Client: An arginine wedged between a tryptophan and a glutamate marks this site on hydroxyisourate hydrolase from Actinomycetes. My binder is an antibody Fv, numbered sequentially along each chain.

The target: MVLSVEVVDCSFGMAAADVGVVLTRQVGLRWRELASGRTGTDGRLAIWTEPTIDAGIYQLAVDLDGYYSILGAVPLHPRAVVEFRVADPDADLHLPLMVTSNSYLSYRGCG

The starting Fv: VH: EVQLVESGGGLVQPGGSLRLSCAASGFSIRDDSMHWVRQAPGKGLEWVAKILPLLGTPYYADSVKGRFTISADTSKNTAYLQMNSLRAEDTAVYYCSRKVPGIRGGSNQYWGQGTLVTVSS VL: DIQMTQSPSSLSASVGDRVTITCRASQDIGGYLAWYQQKPGKAPKLLIYSAKTLASGVPSRFSGSRSGTDFTLTISSLQPEDFATYYCQQDGDDEHPTFGQGTKVEIK

Predicted starting complex, target first:
């Protein structure tokens, strides 16, 4: 599957560019890093691996400290962490993250 | 092309210090985990240390914990291994390695050519 | 730490032979196991990652398999360039990605 991530800064109504993102997967009682990257100018990042992302429990970590420090702010959440399940690895998944300096909201986007 | 170049190896006395460098090109080290792996003469591979991207969290093998420090300078695109309190058993070729499932490219592993560290009185 | 027990420590084989090398993990690592080939004086080369996936440019005579915590590297028909030392490395534990002790494949 391909995992689409989008970060939107709802304080300014704009895409959050150059935001650091790390994807991890649960293995037993531990976490394994799968991928990392940064959002583009459109606030988006497509994540895929070889072999493809399979079924399991995952975490997406988004670096809000890094993003808001450039804007001169200190966010309430230094990072946003979203734990999610991949049940059907043959289907693509879209995960928007709406952020402010004091909140974040994660949901399954419609693709 | 992805390329990793180690430097800073040499002869050092027991108890001494040495800093290894791994200059990276063809990718940004802020996006990938960087590793040090060593191989004593005639022996197998031993993982030494890693530094995670973004947060810079370091991890160490028990054999080097407290003596070695891995770090990264993203402005120079270079990873470092500071080795203190060196012992004869630290004598090895030290490899820098990139181990990342690539976004859009899958998992790749790249290795430098290695730099020899000899700890001898 | 997750201990990787690799066997055999060495083997002798002829060109054309089927060669099998195993690694057993001391605990669940999922499918996150890599196989490397190393020739004398050279850096290791990635052969297989995620237990079964061939790295780019690796010949199809190499294959990997998994059964629980047991992992196997197979060379279906050994070639002259395959005489080398082979290592497994687990990467299911993000904190300590340990290697097996290696298997030397020698010409008979």
């Amino acid at each position: 599957m391909v995992l689409s991530v989008e970060v939107v800064d709802c304080s300014f109504g704009m895409a959050a560019a150059d935001v650091g993102v790390v994807l991890t997967r649960q293995v037993g009682l531990r976490w394994r890093e799968l991928a990392s990257g940064r959002t583009g100018t459109d606030g988006r990042l497509a994540i895929w691996t070889e072999p493809t992302i399979d079924a399991g429990i995952y975490q997406l970590a988004v670096d809000l400290d890094g993003y808001y420090s450039i804007l001169g702010a200190v966010p309430l959440h230094p990072r946003a962490v979203v734990e999610f399940r991949v049940a059907d690895p043959d289907a693509d998944l879209h995960l928007p993250l709406m952020v402010t300096s004091n909140s974040y909201l994660s949901y399954r986007g419609c693709g | 092309e992805v390329q990793l170049v180690e430097s800073g190896g040499g002869l050092v006395q027991p108890g001494g210090s040495l800093r290894l460098s791994c200059a990276a090109s063809g990718f940004s080290i802020r996006d990938d985990s960087m590793h040090w792996v060593r191989q004593a003469p005639g022996k197998g591979l031993e993982w030494v240390a890693k530094i995670l991207p973004l947060l810079g969290t370091p991890y160490y093998a028990d054999s080097v914990k407290g003596r070695f420090t891995i770090s990264a300078d993203t402005s120079k695109n270079t990873a470092y291994l500071q080795m203190n309190s060196l012992r004869a058993e630290d004598t090895a070729v030290y490899y820098c390695s990139r181990k990342v499932p690539g976004i859009r490219g899958g998992s790749n592993q790249y290795w430098g050519q290695g730099t020899l560290v000899t700890v001898s009185s | 730490d997750i201990q990787m027990t690799q066997s055999p420590s060495s083997l002798s084989a002829s060109v054309g032979d089927r060669v099998t090398i195993t690694c057993r993990a001391s605990q669940d690592i999922g499918g996150y196991l890599a196989w490397y080939q190393q020739k004398p004086g050279k850096a290791p080369k990635l052969l297989i990652y995620s237990a079964k996936t061939l790295a780019s440019g690796v010949p199809s005579r190499f294959s990997g398999s998994r059964s629980g915590t047991d992992f196997t590297l197979t060379i279906s028909s050994l070639q002259p360039e395959d005489f080398a030392t082979y290592y497994c490395q687990q990467d299911g534990d993000d904190e300590h990605p340990t290697f097996g002790q290696g298997t030397k494949v020698e010409i008979k």

Consultant: That arginine is the target's R32, on a strand between W31 and E33. Every structure and binding outcome here is computed, not measured. Each step is compared with the baseline, the best design so far.

Client: Is heavy-chain I103→S, in CDR-H3, worth keeping?

Consultant: Not especially; predicted binding barely changes. Isoleucine rests against target S36 and L45, while serine only brushes S36 and W48. That packing seems dispensable, but the baseline stays.

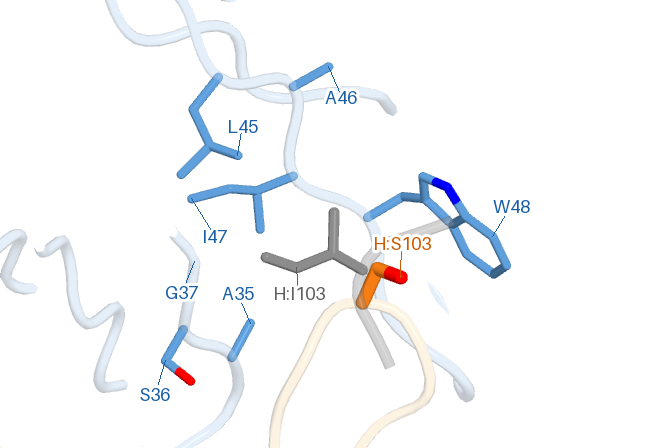
Heavy-chain I103→S near target S36, L45 and W48, with the old side chain gray, the new one orange and target residues blue. Throughout, dashed lines are the polar contacts of just the one model drawn; some don't hold up in repeat predictions, and the text doesn't count them.

Client: How does binding shift with heavy-chain K99→Y and G102→Y, in the same loop?

Consultant: In the prediction it doesn't, so neither is kept. Y99 removes a positive charge near target R32 and leans on E33. Y102 merely grazes L34, as glycine did W48 and T49.

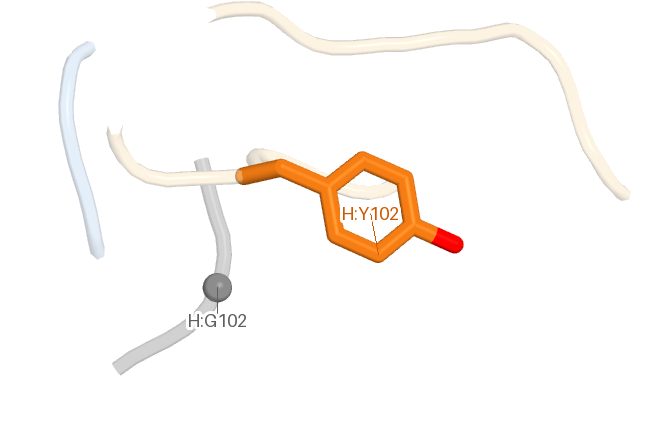
Heavy-chain G102→Y, with no target residue close enough to draw.

Client: How do heavy-chain L52→N, in CDR-H2, and P101→L, in CDR-H3, change affinity?

Consultant: They are predicted to raise it, and both enter the baseline. Proline lay against target L34; leucine covers E33 and A35. Position 52 stays in light contact with E33, while heavy-chain L55 gains packing against V22. A flexible leucine may fit the strand better, and asparagine suits an acidic neighbor, but the credit cannot be divided.

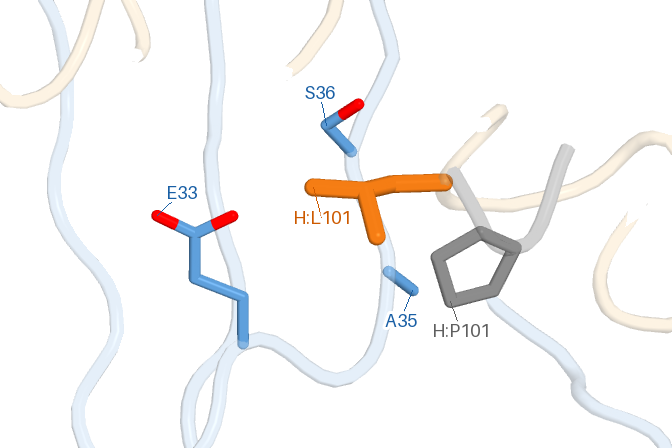
Heavy-chain P101→L by target E33, A35 and S36, with the old binder laid onto the new pose.

Client: What do heavy-chain S33→Y and light-chain G30→Y, each in its chain's first CDR, do to the complex's strength?

Consultant: They weaken it in the model and are dropped. Y33 hydrogen-bonds to target E33 and Y30 presses against V27, where the smaller residues hardly reached. However, light-chain Y32 loses its hydrogen bond to target R25. Either ring might be disturbing the fit.

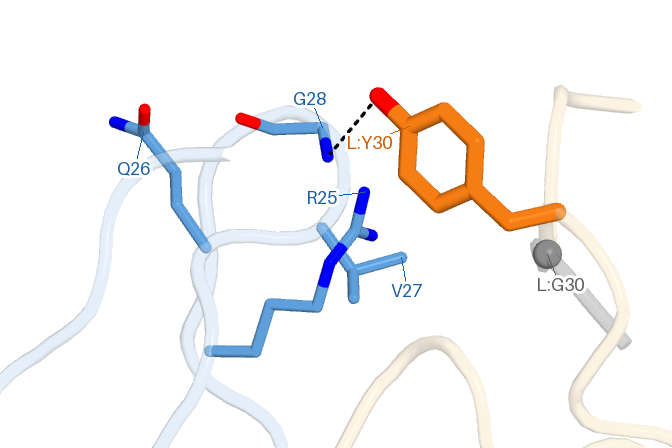
Light-chain G30→Y beside target R25, Q26, V27 and G28.

Client: Would light-chain D94→N, in CDR-L3, be worth adopting?

Consultant: Not really; computed binding hardly moves. Asparagine removes a like-charge pairing with target E33 and makes a backbone hydrogen bond with W31, but gives up aspartate's packing against R32 and its bond to E33's backbone. These may cancel.

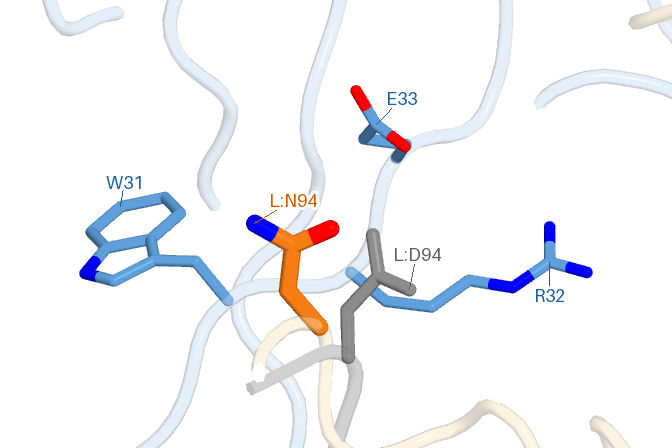
Light-chain D94→N beside target W31, R32 and E33.

Client: Does binding shift with heavy-chain R30→K and L101→E plus light-chain D28→Y?

Consultant: No shift is predicted, and the baseline stands. In CDR-H1, lysine loses arginine's salt bridge to target D18 and remains near the positive R38. E101 only skims the strand that leucine covered, while Y28, in CDR-L1, settles against V27. That gain may offset the losses.

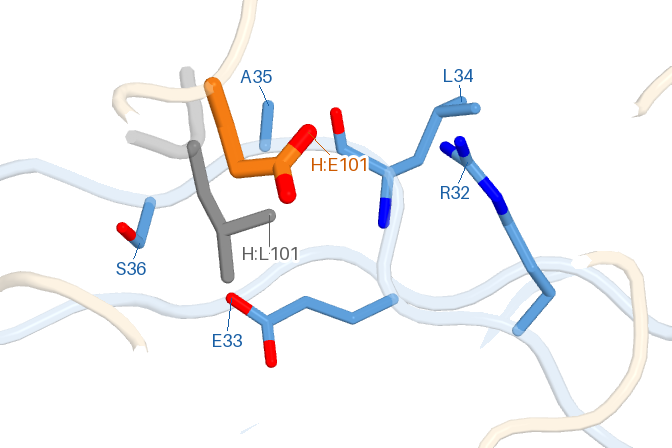
Heavy-chain L101→E along the target strand from R32 to S36.

Client: What happens to affinity with heavy-chain D31→P, in CDR-H1, and L55→F, in CDR-H2?

Consultant: It is expected to stay level, so neither is adopted. Proline forfeits the salt bridge to target R38 and the backbone bond to S36, lying against G20 and R38 instead. Phenylalanine keeps V22 and swaps E33 for A61. The pose shifts, and heavy-chain R30 pairs with target D63 in place of D18, perhaps compensating.

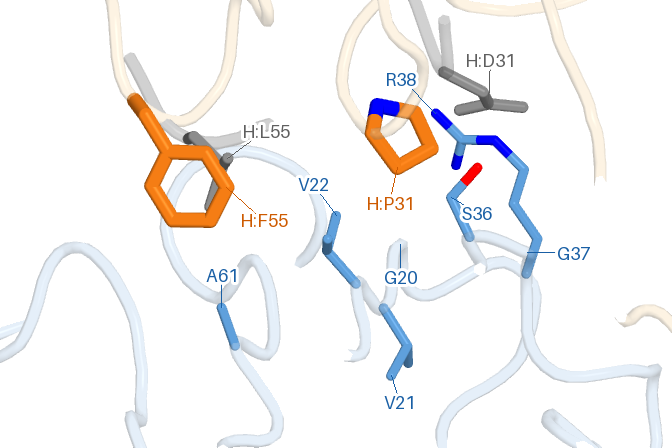
Heavy-chain D31→P and L55→F near target G20, V22, R38 and A61.

Client: What do heavy-chain R30→M, L54→W and L101→V do to the complex?

Consultant: They weaken it greatly in the prediction and are discarded. No reliable pose emerges, so the new contacts are unknown. Methionine cannot replace the salt bridge to target D18, and valine is shorter than the leucine covering E33 and A35. Tryptophan may overfill the spot where L54, in CDR-H2, meets G20, V22 and D63.

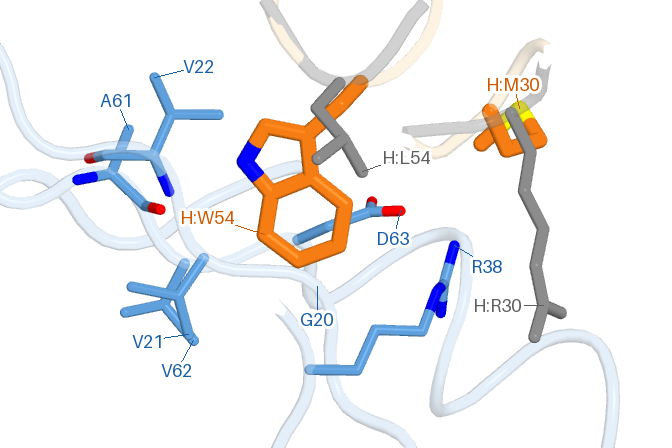
Heavy-chain L54→W and R30→M near target G20, V22, R38 and D63, with the variant laid onto the earlier pose.

Client: Would heavy-chain R30→Y with light-chain Y32→F and G92→Y be worth keeping?

Consultant: No, predicted binding falls sharply, and the Fv cannot be placed with confidence. Heavy-chain position 30 again loses its charge. Phenylalanine, in CDR-L1, lacks the hydroxyl available for bonding to target R25, and Y92, in CDR-L3, adds bulk where glycine skirted V27, W31 and R32. Any of these could be responsible.

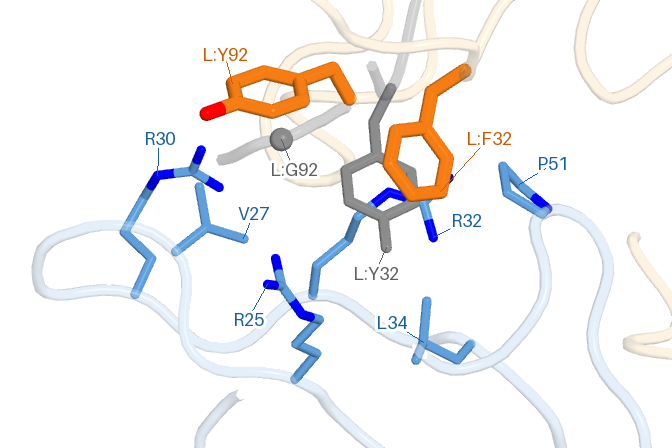
Light-chain Y32→F and G92→Y near target R25, V27, R30 and R32.

Client: Which way does binding go with heavy-chain L55→W and G102→T plus light-chain Y32→K?

Consultant: Far downward, by prediction, with no trustworthy pose, so the baseline holds. L55 lay against target V22 and E33, and G102 hardly met the target; both grow. Lysine replaces a ring touching V27, R32 and L34 with a positive charge near R25 and R32. Repulsion is plausible but not isolated.

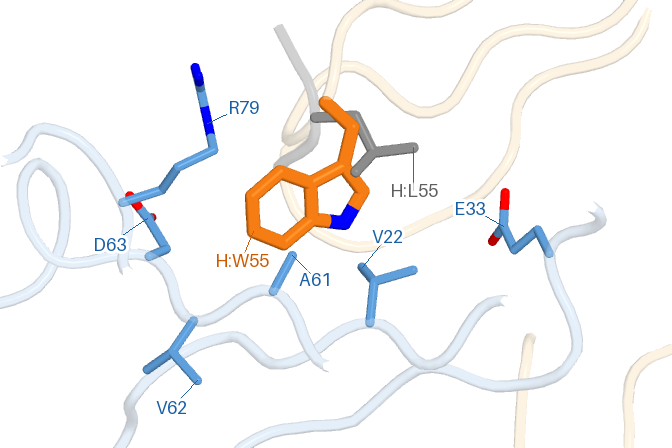
Heavy-chain L55→W near target V22, E33, A61 and R79.

Client: How does light-chain P97→Y, in CDR-L3, affect affinity?

Consultant: It raises predicted affinity and joins the baseline. Neither residue makes lasting contact with the target, but light-chain D94 now nestles against target W31 and bonds to it backbone to backbone. The effect is presumably indirect, with the loop settling differently once proline's constraint is gone.

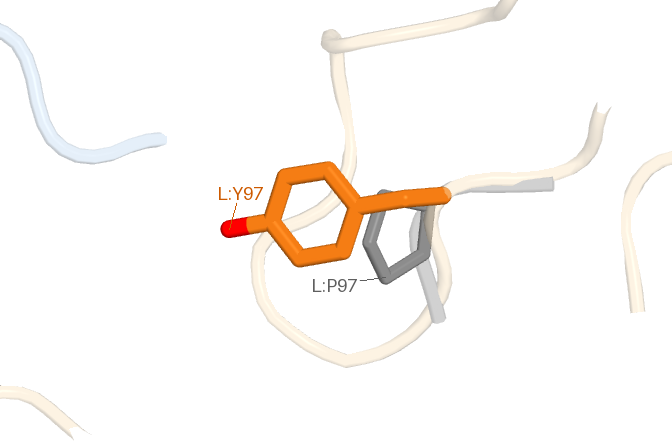
Light-chain P97→Y, with no target residue near enough to draw.

Client: What do heavy-chain M34→I and light-chain K52→D and G92→L do to binding strength?

Consultant: They reduce it in the model and are left out. The first two, in CDR-H1 and CDR-L2, stay clear of the target. L92 meets target V27 more firmly than glycine did, but light-chain I2 and Q27 lose hold of target R30, and light-chain Y32 of R25. Leucine may be nudging the light chain out of place.

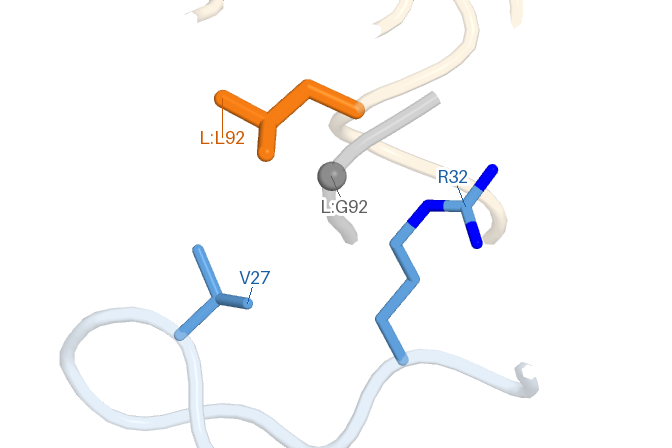
Light-chain G92→L beside target V27 and R32.

Client: Is heavy-chain S33→F one to keep?

Consultant: No, computed binding declines steeply. Serine's hydrogen bond to target E33 gives way to a nonpolar ring against that acid. Heavy-chain D31 also loses packing with R38, and light-chain D94 loosens from W31 and R32. Tyrosine could hydrogen-bond here and was also in a losing variant, so bulk is probably part of the trouble.

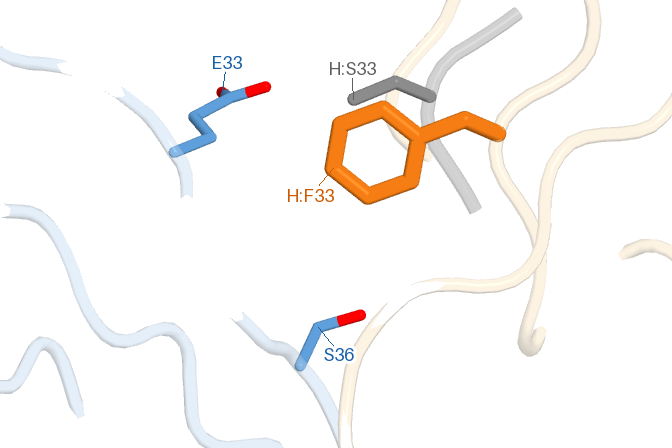
Heavy-chain S33→F beside target E33 and S36.

Client: And how does binding shift with heavy-chain S33→F and G102→T together?

Consultant: It is predicted to drop steeply again, and both are set aside. F33 once more forfeits the bond to target E33, while threonine, like glycine, just brushes W48. Phenylalanine alone causes a comparable fall, so this says little about threonine.

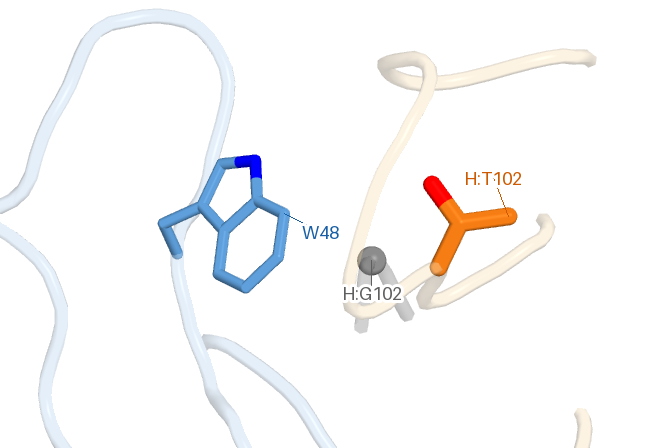
Heavy-chain G102→T beside target W48.

Client: How do heavy-chain G102→T and I103→E with light-chain G30→Y change affinity?

Consultant: They are expected to raise it, and all enter the baseline. T102 makes a backbone-to-backbone hydrogen bond with target S36, which glycine lacked. E103 trades isoleucine's packing at S36 and L45 for backbone bonds with S36 and W48 and contact with I47. Y30 rests against V27, and heavy-chain R30 moves from target D18 and R38 to a salt bridge with D63. Main-chain pairing may matter more than glutamate's charge, though no replacement is isolated.

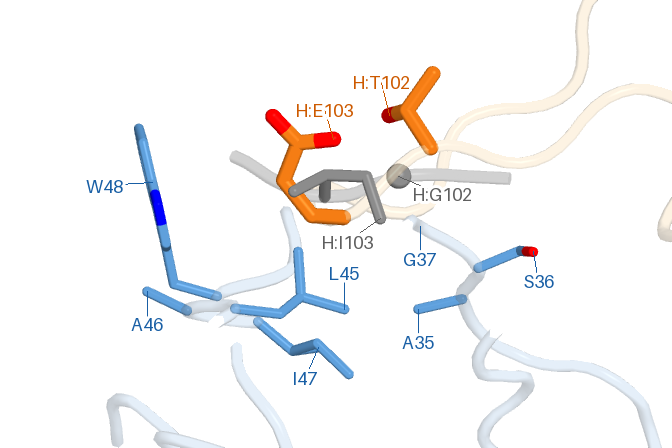
Heavy-chain I103→E and G102→T near target S36, L45, I47 and W48.

Client: What do heavy-chain G105→P and light-chain Y32→N and D93→E do to the complex?

Consultant: They weaken the modelled complex and are not kept. N32 hydrogen-bonds to target R32 where tyrosine packed, and E93, in CDR-L3, leaves target R30 for V27 and a salt bridge with R25. In CDR-H3, proline loses glycine's faint contacts, heavy-chain L101 parts from L34, and heavy-chain T102 loses its bond to S36. Those losses may outweigh the new polar contacts.

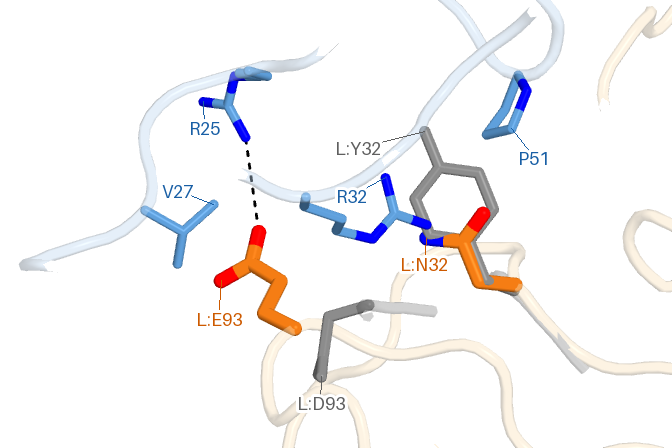
Light-chain D93→E and Y32→N near target R25, V27 and R32, with the old binder laid onto the new pose.

Client: Would light-chain G92→L be worth adopting on its own?

Consultant: No, predicted binding declines. Leucine again gains packing against target V27, but light-chain D94 loses its backbone bond with W31, light-chain H96 leaves target R30, and heavy-chain L54 leaves V21. Glycine's small size or flexibility probably lets the loop seat.

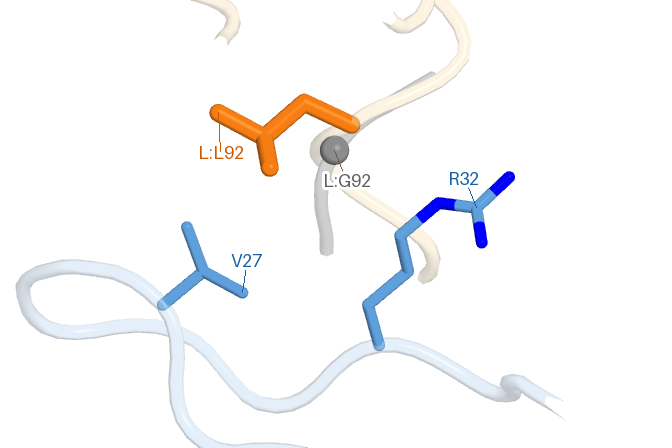
Light-chain G92→L next to target V27 and R32.

Client: Which design comes out best overall?

Consultant: The one carrying heavy-chain L52→N, P101→L, G102→T and I103→E with light-chain G30→Y and P97→Y. It is predicted to bind far better than the start, with a confidently modelled interface.

Its sequence: VH: EVQLVESGGGLVQPGGSLRLSCAASGFSIRDDSMHWVRQAPGKGLEWVAKINPLLGTPYYADSVKGRFTISADTSKNTAYLQMNSLRAEDTAVYYCSRKVLTERGGSNQYWGQGTLVTVSS VL: DIQMTQSPSSLSASVGDRVTITCRASQDIYGYLAWYQQKPGKAPKLLIYSAKTLASGVPSRFSGSRSGTDFTLTISSLQPEDFATYYCQQDGDDEHYTFGQGTKVEIK

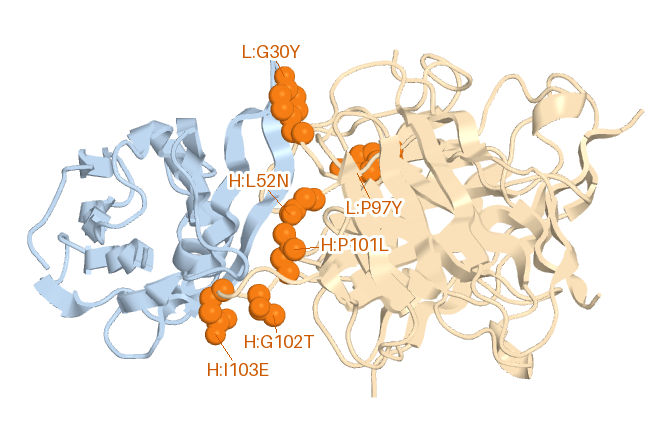
The whole final complex, target pale blue and binder pale orange, with side chains that differ from the start as orange spheres.

Client: So what does this target want from a binder?

Consultant: The predictions favor acidic partners for its arginines: light-chain D91 for R32, light-chain E95 for R30 and heavy-chain D31 for R38. Its acids take basic or polar partners: heavy-chain K50 and N52 for E33, heavy-chain R30 for D63 and heavy-chain R104 for E50.

They also favor heavy-chain leucines at 54 and 55 over target V22 and its neighbors, and at 101 along E33 to S36. Light-chain tyrosines at 30 and 32 cover V27 and R32. Backbone pairing ties heavy-chain 102 to 104 to target S36, W48 and E50, and light-chain D94 to W31, apparently helped by tyrosine at light-chain 97.

The clearest things to avoid are an aromatic ring at heavy-chain 33 and bulk at light-chain 92, where serine and glycine fare better. Tryptophan at heavy-chain 54 or 55, an uncharged heavy-chain 30 and loss of light-chain Y32 are suspect too, though each appears only alongside other replacements.